# Fitting a minibinder to a PIN family toxin

A methionine near the tip of the target chain offers a flexible, oily side chain in a site made mostly of loops and dotted with acidic residues. The target is a PIN family toxin from a toxin-antitoxin system of Roseomonas genomospecies 6.

Target sequence: MMDQILIDACLTPRLVAVAKARGVDATHVSFMGRAREADWDLMPFILGNDYVFVTNNRKDFLKEYAKQEIHNGLIIVIPQGEREDQEKHFTAALDFIEPLDDLVNKLVEVLEDGSVRMRDWTKDDHDPDYVYEPPKPGR

Starting minibinder, 63 residues: NKMTAAELLKKVKREIKKLPEEEYIPFYFKAKRMFLNMVLAGELTLAEFREANKELVAIVKSA

A model of the two together, with the target as the first chain:
């Protein structure tokens, strides 16, 4: 996948190096002076530059992307953790998207158990009742 | 002024050959945005976009 990744301020800038080591073009909001913007103000910048956006802020960005008719993809790292955990979870997302041609109108989620899932998520193609349920024995 | 996705892909294939290699990736993003704008304008479906973008990636990789 040739798309550019933008990593949200809530995640470590070290993830840029993780992406680069795999040949993926990535940057971080803090490198662009965007770390202080409200999440809704960031949306025109993300969409205008066709970024694949990576964040830990699930609630706000599911809401913002559910407003979009078209977007270039959203990756949510659900698990909380230190920089090393973030690197592990981000790597799992990169492994998942590597064979894909694009992420247009897709939501990719790294789950608490380290697995990755993908679904459609836009204004016209989302589940308004969608709630993340952490993995449990027998589910 | 309404060019088809196939006509745009042919133009991309000709124009990329005129560019130095360091401009291939920026050119790819410009072309992809043109296809996305066509989807927003109702000139392409999303399925047609996915097919066009797949061909666009192939053109850039083979240049």
């Amino acid at each position: 996948m040739m798309d550019q990744i933008l990593i949200d301020a809530c995640l470590t800038p070290r993830l840029v190096a993780v992406a680069k080591a795999r040949g993926v073009d990535a940057t971080h909001v803090s490198f662009m002076g965007r770390a202080r913007e409200a999440d809704w103000d960031l949306m025109p910048f993300i969409l205008g530059n066709d970024y694949v956006f990576v964040t830990n802020n699930r609630k706000d960005f599911l809401k913002e992307y559910a407003k979009q008719e078209i977007h270039n993809g959203l990756i949510i790292v659900i698990p909380q953790g230190e920089r090393e955990d973030q690197e592990k979870h981000f790597t799992a997302a990169l492994d998942f998207i590597e064979p894909l041609d694009d992420l247009v109108n897709k939501l990719v989620e790294v789950l608490e158990d380290g697995s990755v899932r993908m679904r459609d998520w836009t204004k016209d193609d989302h589940d308004p009742d969608y709630v993340y349920e952490p993995p449990k024995p027998g589910r | 002024n309404k060019m088809t996705a196939a006509e745009l892909l042919k133009k991309v294939k000709r124009e990329i050959k005129k560019l130095p290699e360091e401009e291939y990736i920026p050119f790819y993003f410009k072309a992809k945005r043109m296809f996305l704008n066509m989807v927003l304008a109702g000139e392409l479906t999303l399925a047609e976009f996915r097919e066009a973008n797949k061909e666009l990636v192939a053109i850039v990789k083979s240049a």

Every structure and outcome here is a computed prediction, untested by experiment. The binder faces the target with helices 2 and 3. Each step alters the template, meaning the best design so far, and only improvements are carried forward.

## Step 1: K32G

Q: Binder K32, on helix 2, makes a salt bridge with target D3 and a hydrogen bond to N72. How should K32G rank against the template?

A: Below it in predicted binding. No reliable pose emerges. Glycine removes both contacts and may also loosen the helix.

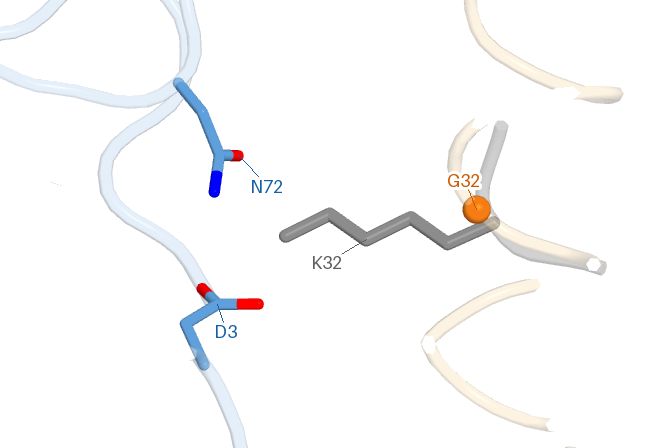
K32G is laid onto the template's pose, with the old side chain gray, the new residue orange, and target D3 and N72 blue. Dashes in these pictures mark polar contacts in a single prediction; some don't hold up in repeat predictions, and the text doesn't count them.

## Step 2: F29R

Q: Binder F29, on helix 2, rests against target D3 and Q4. Claim: F29R improves binding. Agree or disagree?

A: Agree: the predicted gain is large, and F29R enters the template. Arginine still touches Q4, hydrogen-bonds to the target's M2 backbone and pairs with D25. It probably suits this polar, acidic patch better than a nonpolar ring does.

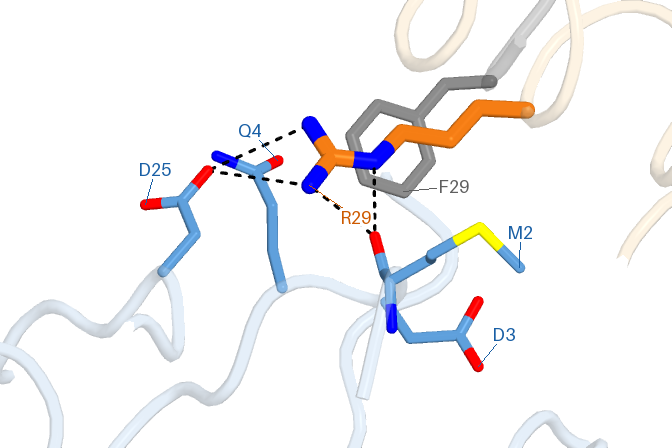
F29R is shown with target M2, D3, Q4 and D25.

## Step 3: L36Y

Q: Binder L36, on helix 2, touches target V104. Say we make L36Y: gain, loss or no real difference?

A: A large predicted loss. Tyrosine meets target I70 instead, and its ring may be too bulky for this space.

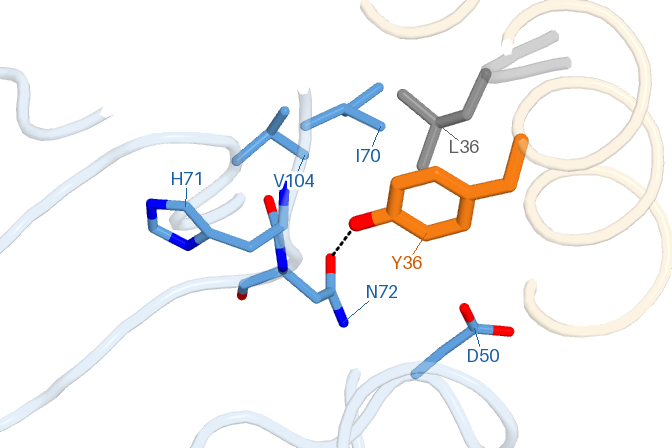
L36Y appears among target D50, I70, H71, N72 and V104.

## Step 4: L40N

Q: Binder L40, on helix 2, lies against target E69 and I70. Does L40N bind more or less tightly?

A: Less tightly, in the prediction. The polar asparagine only grazes I70, suggesting that nonpolar cover matters here.

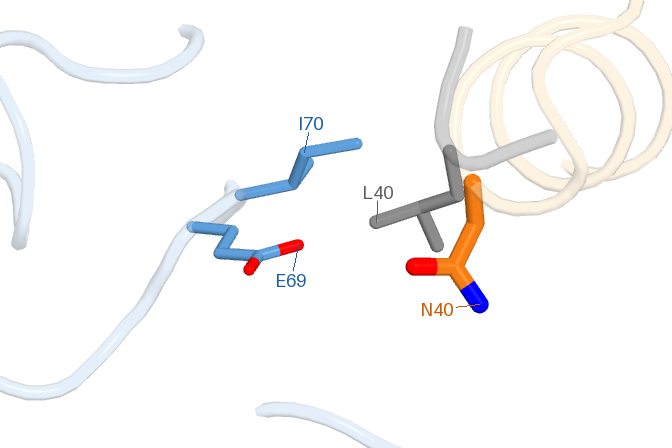
L40N is drawn beside target E69 and I70.

## Step 5: R29I and V57M

Q: Binder R29 engages target M2, Q4 and D25, while V57 on helix 3 touches M2. Do R29I and V57M make the binder more or less effective?

A: Far less effective, as modelled. I29 keeps only the Q4 contact, while M57 reaches target M1, M2 and D101. Losing arginine's polar bonds is a plausible cause, but the changes come together.

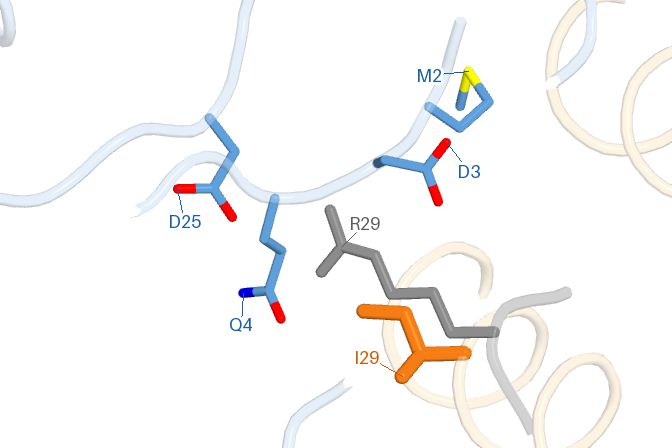
R29I is shown with target M2, D3, Q4 and D25.

## Step 6: L36I

Q: Binder L36 sits against target V104. Where should L36I rank?

A: Above the template in predicted binding, so it is kept. Isoleucine contacts target I70, as binder L46 and F49 now do, and binder N53 hydrogen-bonds to target D102, which loses its salt bridge to R50. Tyrosine also reaches I70, so the benefit probably lies in isoleucine's compact, branched shape.

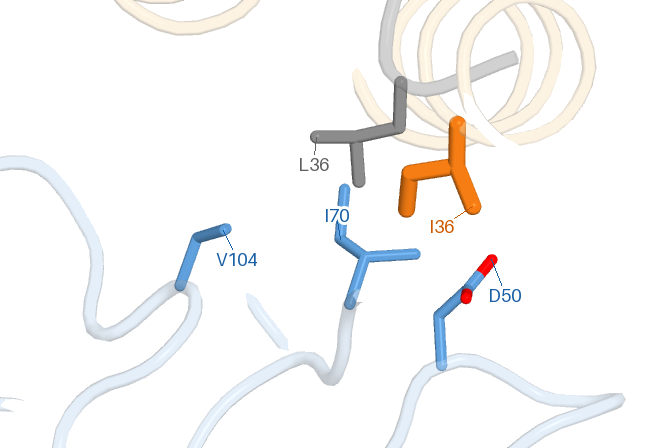
L36I appears with target D50, I70 and V104.

## Step 7: R29F and V57I

Q: Binder R29 holds target M2, Q4 and D25, and V57 now touches target M2 and D101. Claim: R29F with V57I binds better. Agree or disagree?

A: Disagree: predicted binding is worse. F29 leans on target D3 and Q4 without polar bonds, while I57 keeps valine's partners. That points toward position 29, without isolating it.

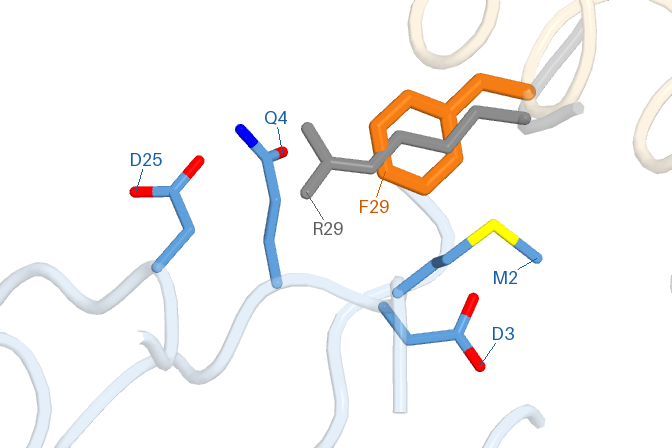
R29F is drawn with target M2, D3, Q4 and D25.

## Step 8: I36L and V57T

Q: Binder I36 contacts target I70, and V57 contacts target M2 and D101. Suppose we make I36L and V57T: gain, loss or neither?

A: A computed loss. L36 returns to target V104, binder L46 and F49 leave I70, and T57 keeps only M2. Reduced packing around I70 or threonine's polarity could be responsible.

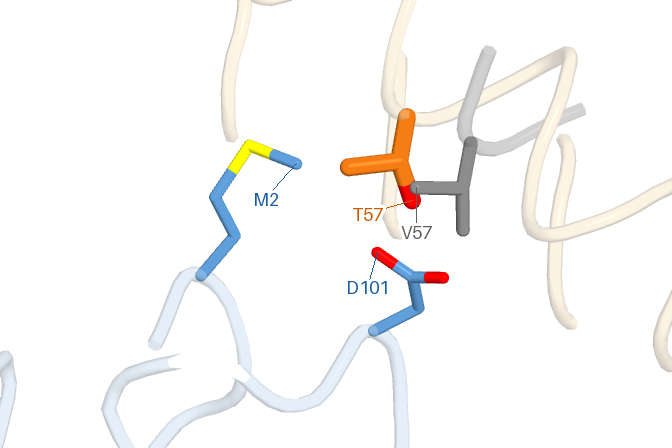
V57T is shown beside target M2 and D101.

## Step 9: F49G

Q: Binder F49, on helix 3, spans target I70 and V104. Does F49G tighten or loosen binding?

A: It is predicted to loosen it greatly. Glycine makes no lasting contact, and binder I25 loses target M2. Removing the ring probably leaves a cavity and may destabilize the helix.

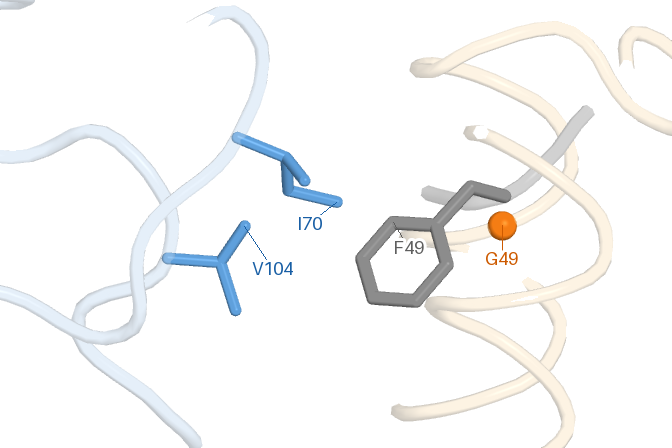
F49G appears with target I70 and V104.

## Step 10: R33N

Q: Binder R33, on helix 2, forms a salt bridge with target D50 and a hydrogen bond to the L47 backbone. Does R33N alter the binder's effectiveness?

A: No, predicted binding is about equal, and R33 stays. Asparagine touches and hydrogen-bonds to D50, which may compensate for the lost charge pair.

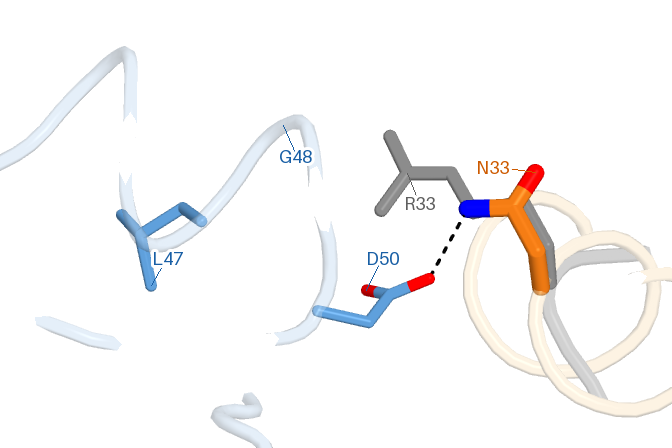
R33N is drawn with target L47, G48 and D50.

## Step 11: I25M

Q: Binder I25, on helix 2, rests on target M2. How does I25M rank against the template?

A: Below it in computed binding. Methionine still touches M2, and binder Y28 gains contact with target D3, so the contacts do not explain the drop.

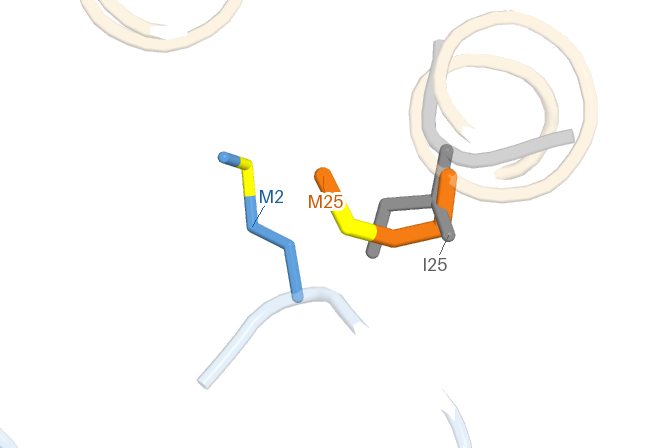
I25M is shown beside target M2.

## Step 12: K32I and F49V

Q: Binder K32 bonds to target D3 and N72, and F49 covers target I70 and V104. Claim: K32I with F49V improves binding. Agree or disagree?

A: Disagree: predicted binding is far worse, with no dependable pose. Isoleucine cannot make lysine's polar bonds and valine is much smaller than phenylalanine, so either could contribute.

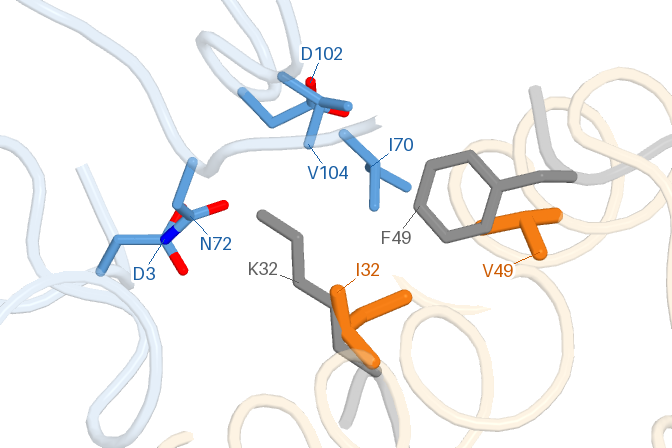
K32I and F49V are laid onto the template's pose near target D3, I70, N72, D102 and V104.

## Step 13: F35L and V57I

Q: Binder F35, on helix 2, has no consistent target contact, while V57 touches target M2 and D101. Say we make F35L and V57I: gain, loss or neither?

A: A predicted gain, and both join the template. L35 remains out of contact, while I57 adds target D102. The extra carbon at 57 may improve packing, or L35 may help the binder's fold. Neither can take sole credit.

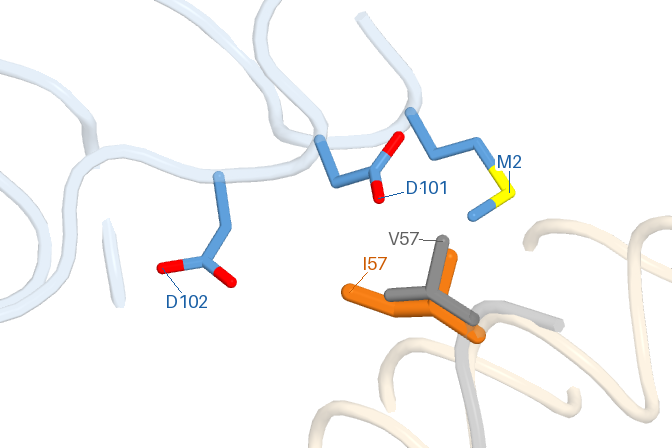
V57I appears with target M2, D101 and D102.

## Step 14: R29F

Q: Binder R29 still engages target M2, Q4 and D25. Does R29F alone bind more or less tightly?

A: Far less tightly, as predicted. The ring lies against target M2 and D3, without the backbone hydrogen bond or salt bridge. This single change strengthens the inference that those bonds matter.

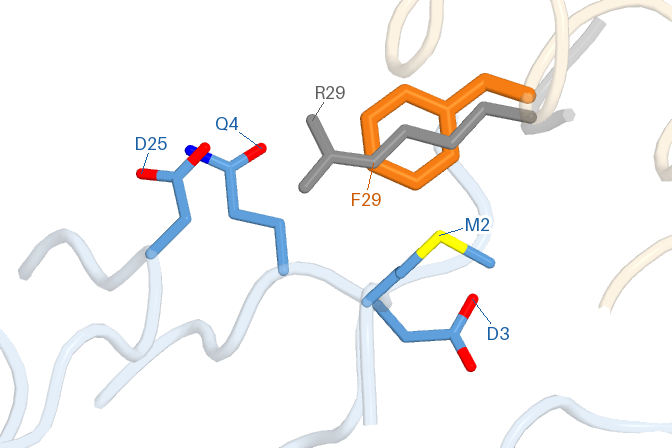
R29F is shown with target M2, D3, Q4 and D25.

## Step 15: E15D

Q: Binder E15, on helix 1, makes no persistent target contact. Does E15D leave the binder more or less effective?

A: About equally effective in the prediction, so E15 stays. Aspartate keeps the charge and also sits away from the target, which probably explains the tie.

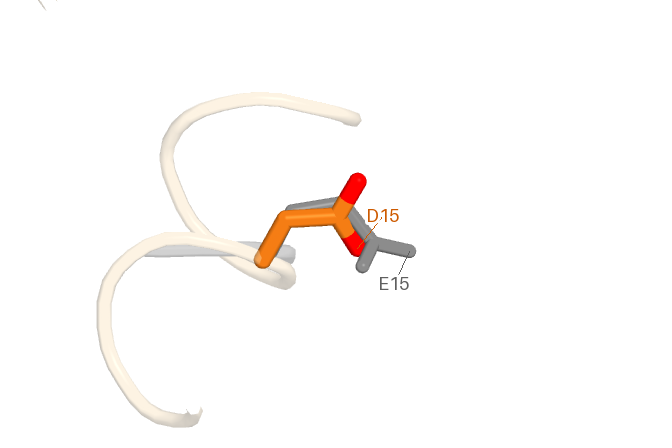
E15D is shown with no target residue near enough to draw.

## Step 16: R50A

Q: Binder R50, on helix 3, only brushes target V104 and N105. Where should R50A rank?

A: Level with the template in predicted binding, so R50 remains. Alanine has no stable contact, and binder Y28 gains a hydrogen bond to target D3. The arginine apparently contributes little in this template.

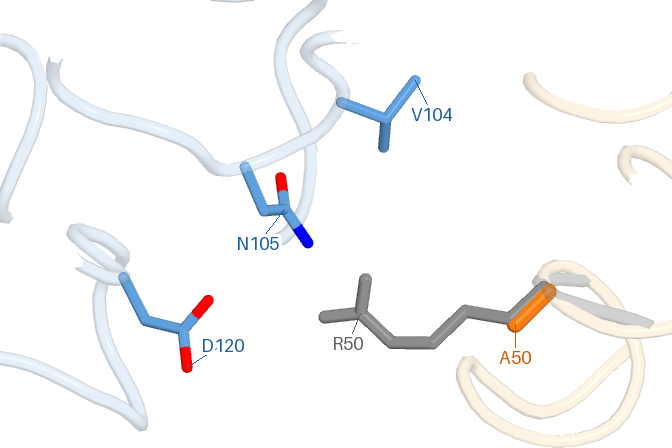
R50A appears with target V104, N105 and D120.

## Step 17: K32R

Q: Binder K32 links target D3 and N72. Claim: K32R binds better. Agree or disagree?

A: Disagree: modelled binding is worse. Arginine keeps both bonds, though binder R33 loses its packing against target D50. The larger charged group may fit less well, but the contacts offer little explanation.

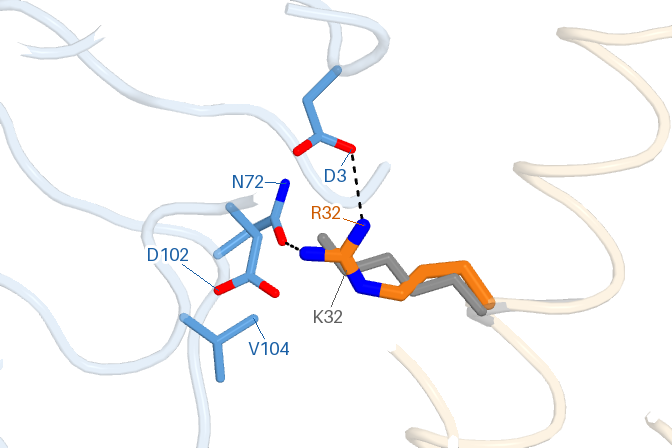
K32R is drawn with target D3, N72, D102 and V104.

## Step 18: F49L

Q: Binder F49 lies across target I70 and V104. Does F49L strengthen or weaken binding?

A: It is predicted to weaken it. Leucine only skims both residues, and binder L46 shifts from target I70 to N105. Nonpolar character seems insufficient without the ring's reach.

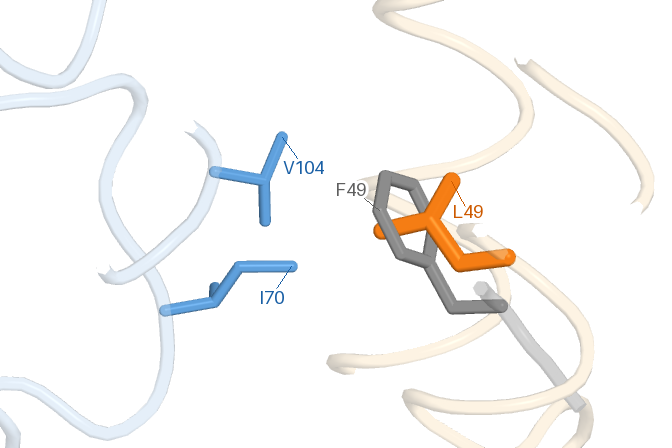
F49L is shown beside target I70 and V104.

## What this target wants

The best design comes from step 13. It carries F29R, F35L, L36I and V57I, has a confidently modelled interface, and is predicted to bind far better than the start.

Final sequence: NKMTAAELLKKVKREIKKLPEEEYIPFYRKAKRMLINMVLAGELTLAEFREANKELIAIVKSA

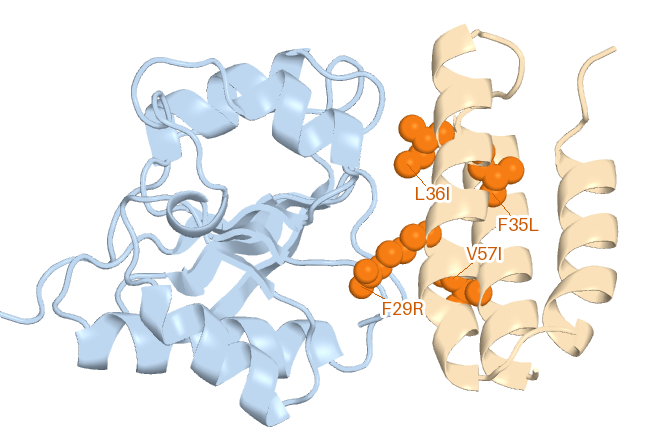
The final complex shows the target in pale blue, the binder in pale orange, and side chains that differ from the start as orange spheres.

The predictions favor two positive side chains on binder helix 2: arginine at 29, reaching target D25 and the M2 backbone, and lysine at 32, joining target D3 and N72. Around target I70 they favor a nonpolar cluster of binder I36, L40 and F49, with the ring also covering target V104. Beside target M2 they favor binder I25 and possibly I57, whose gain appears only alongside L35.

Binder positions 15, 33 and 50 tolerate the substitutions tried. The predictions argue against nonpolar residues at 29, glycine or even arginine at 32, a bulky ring at 36, a small polar side chain at 40 and a smaller residue at 49.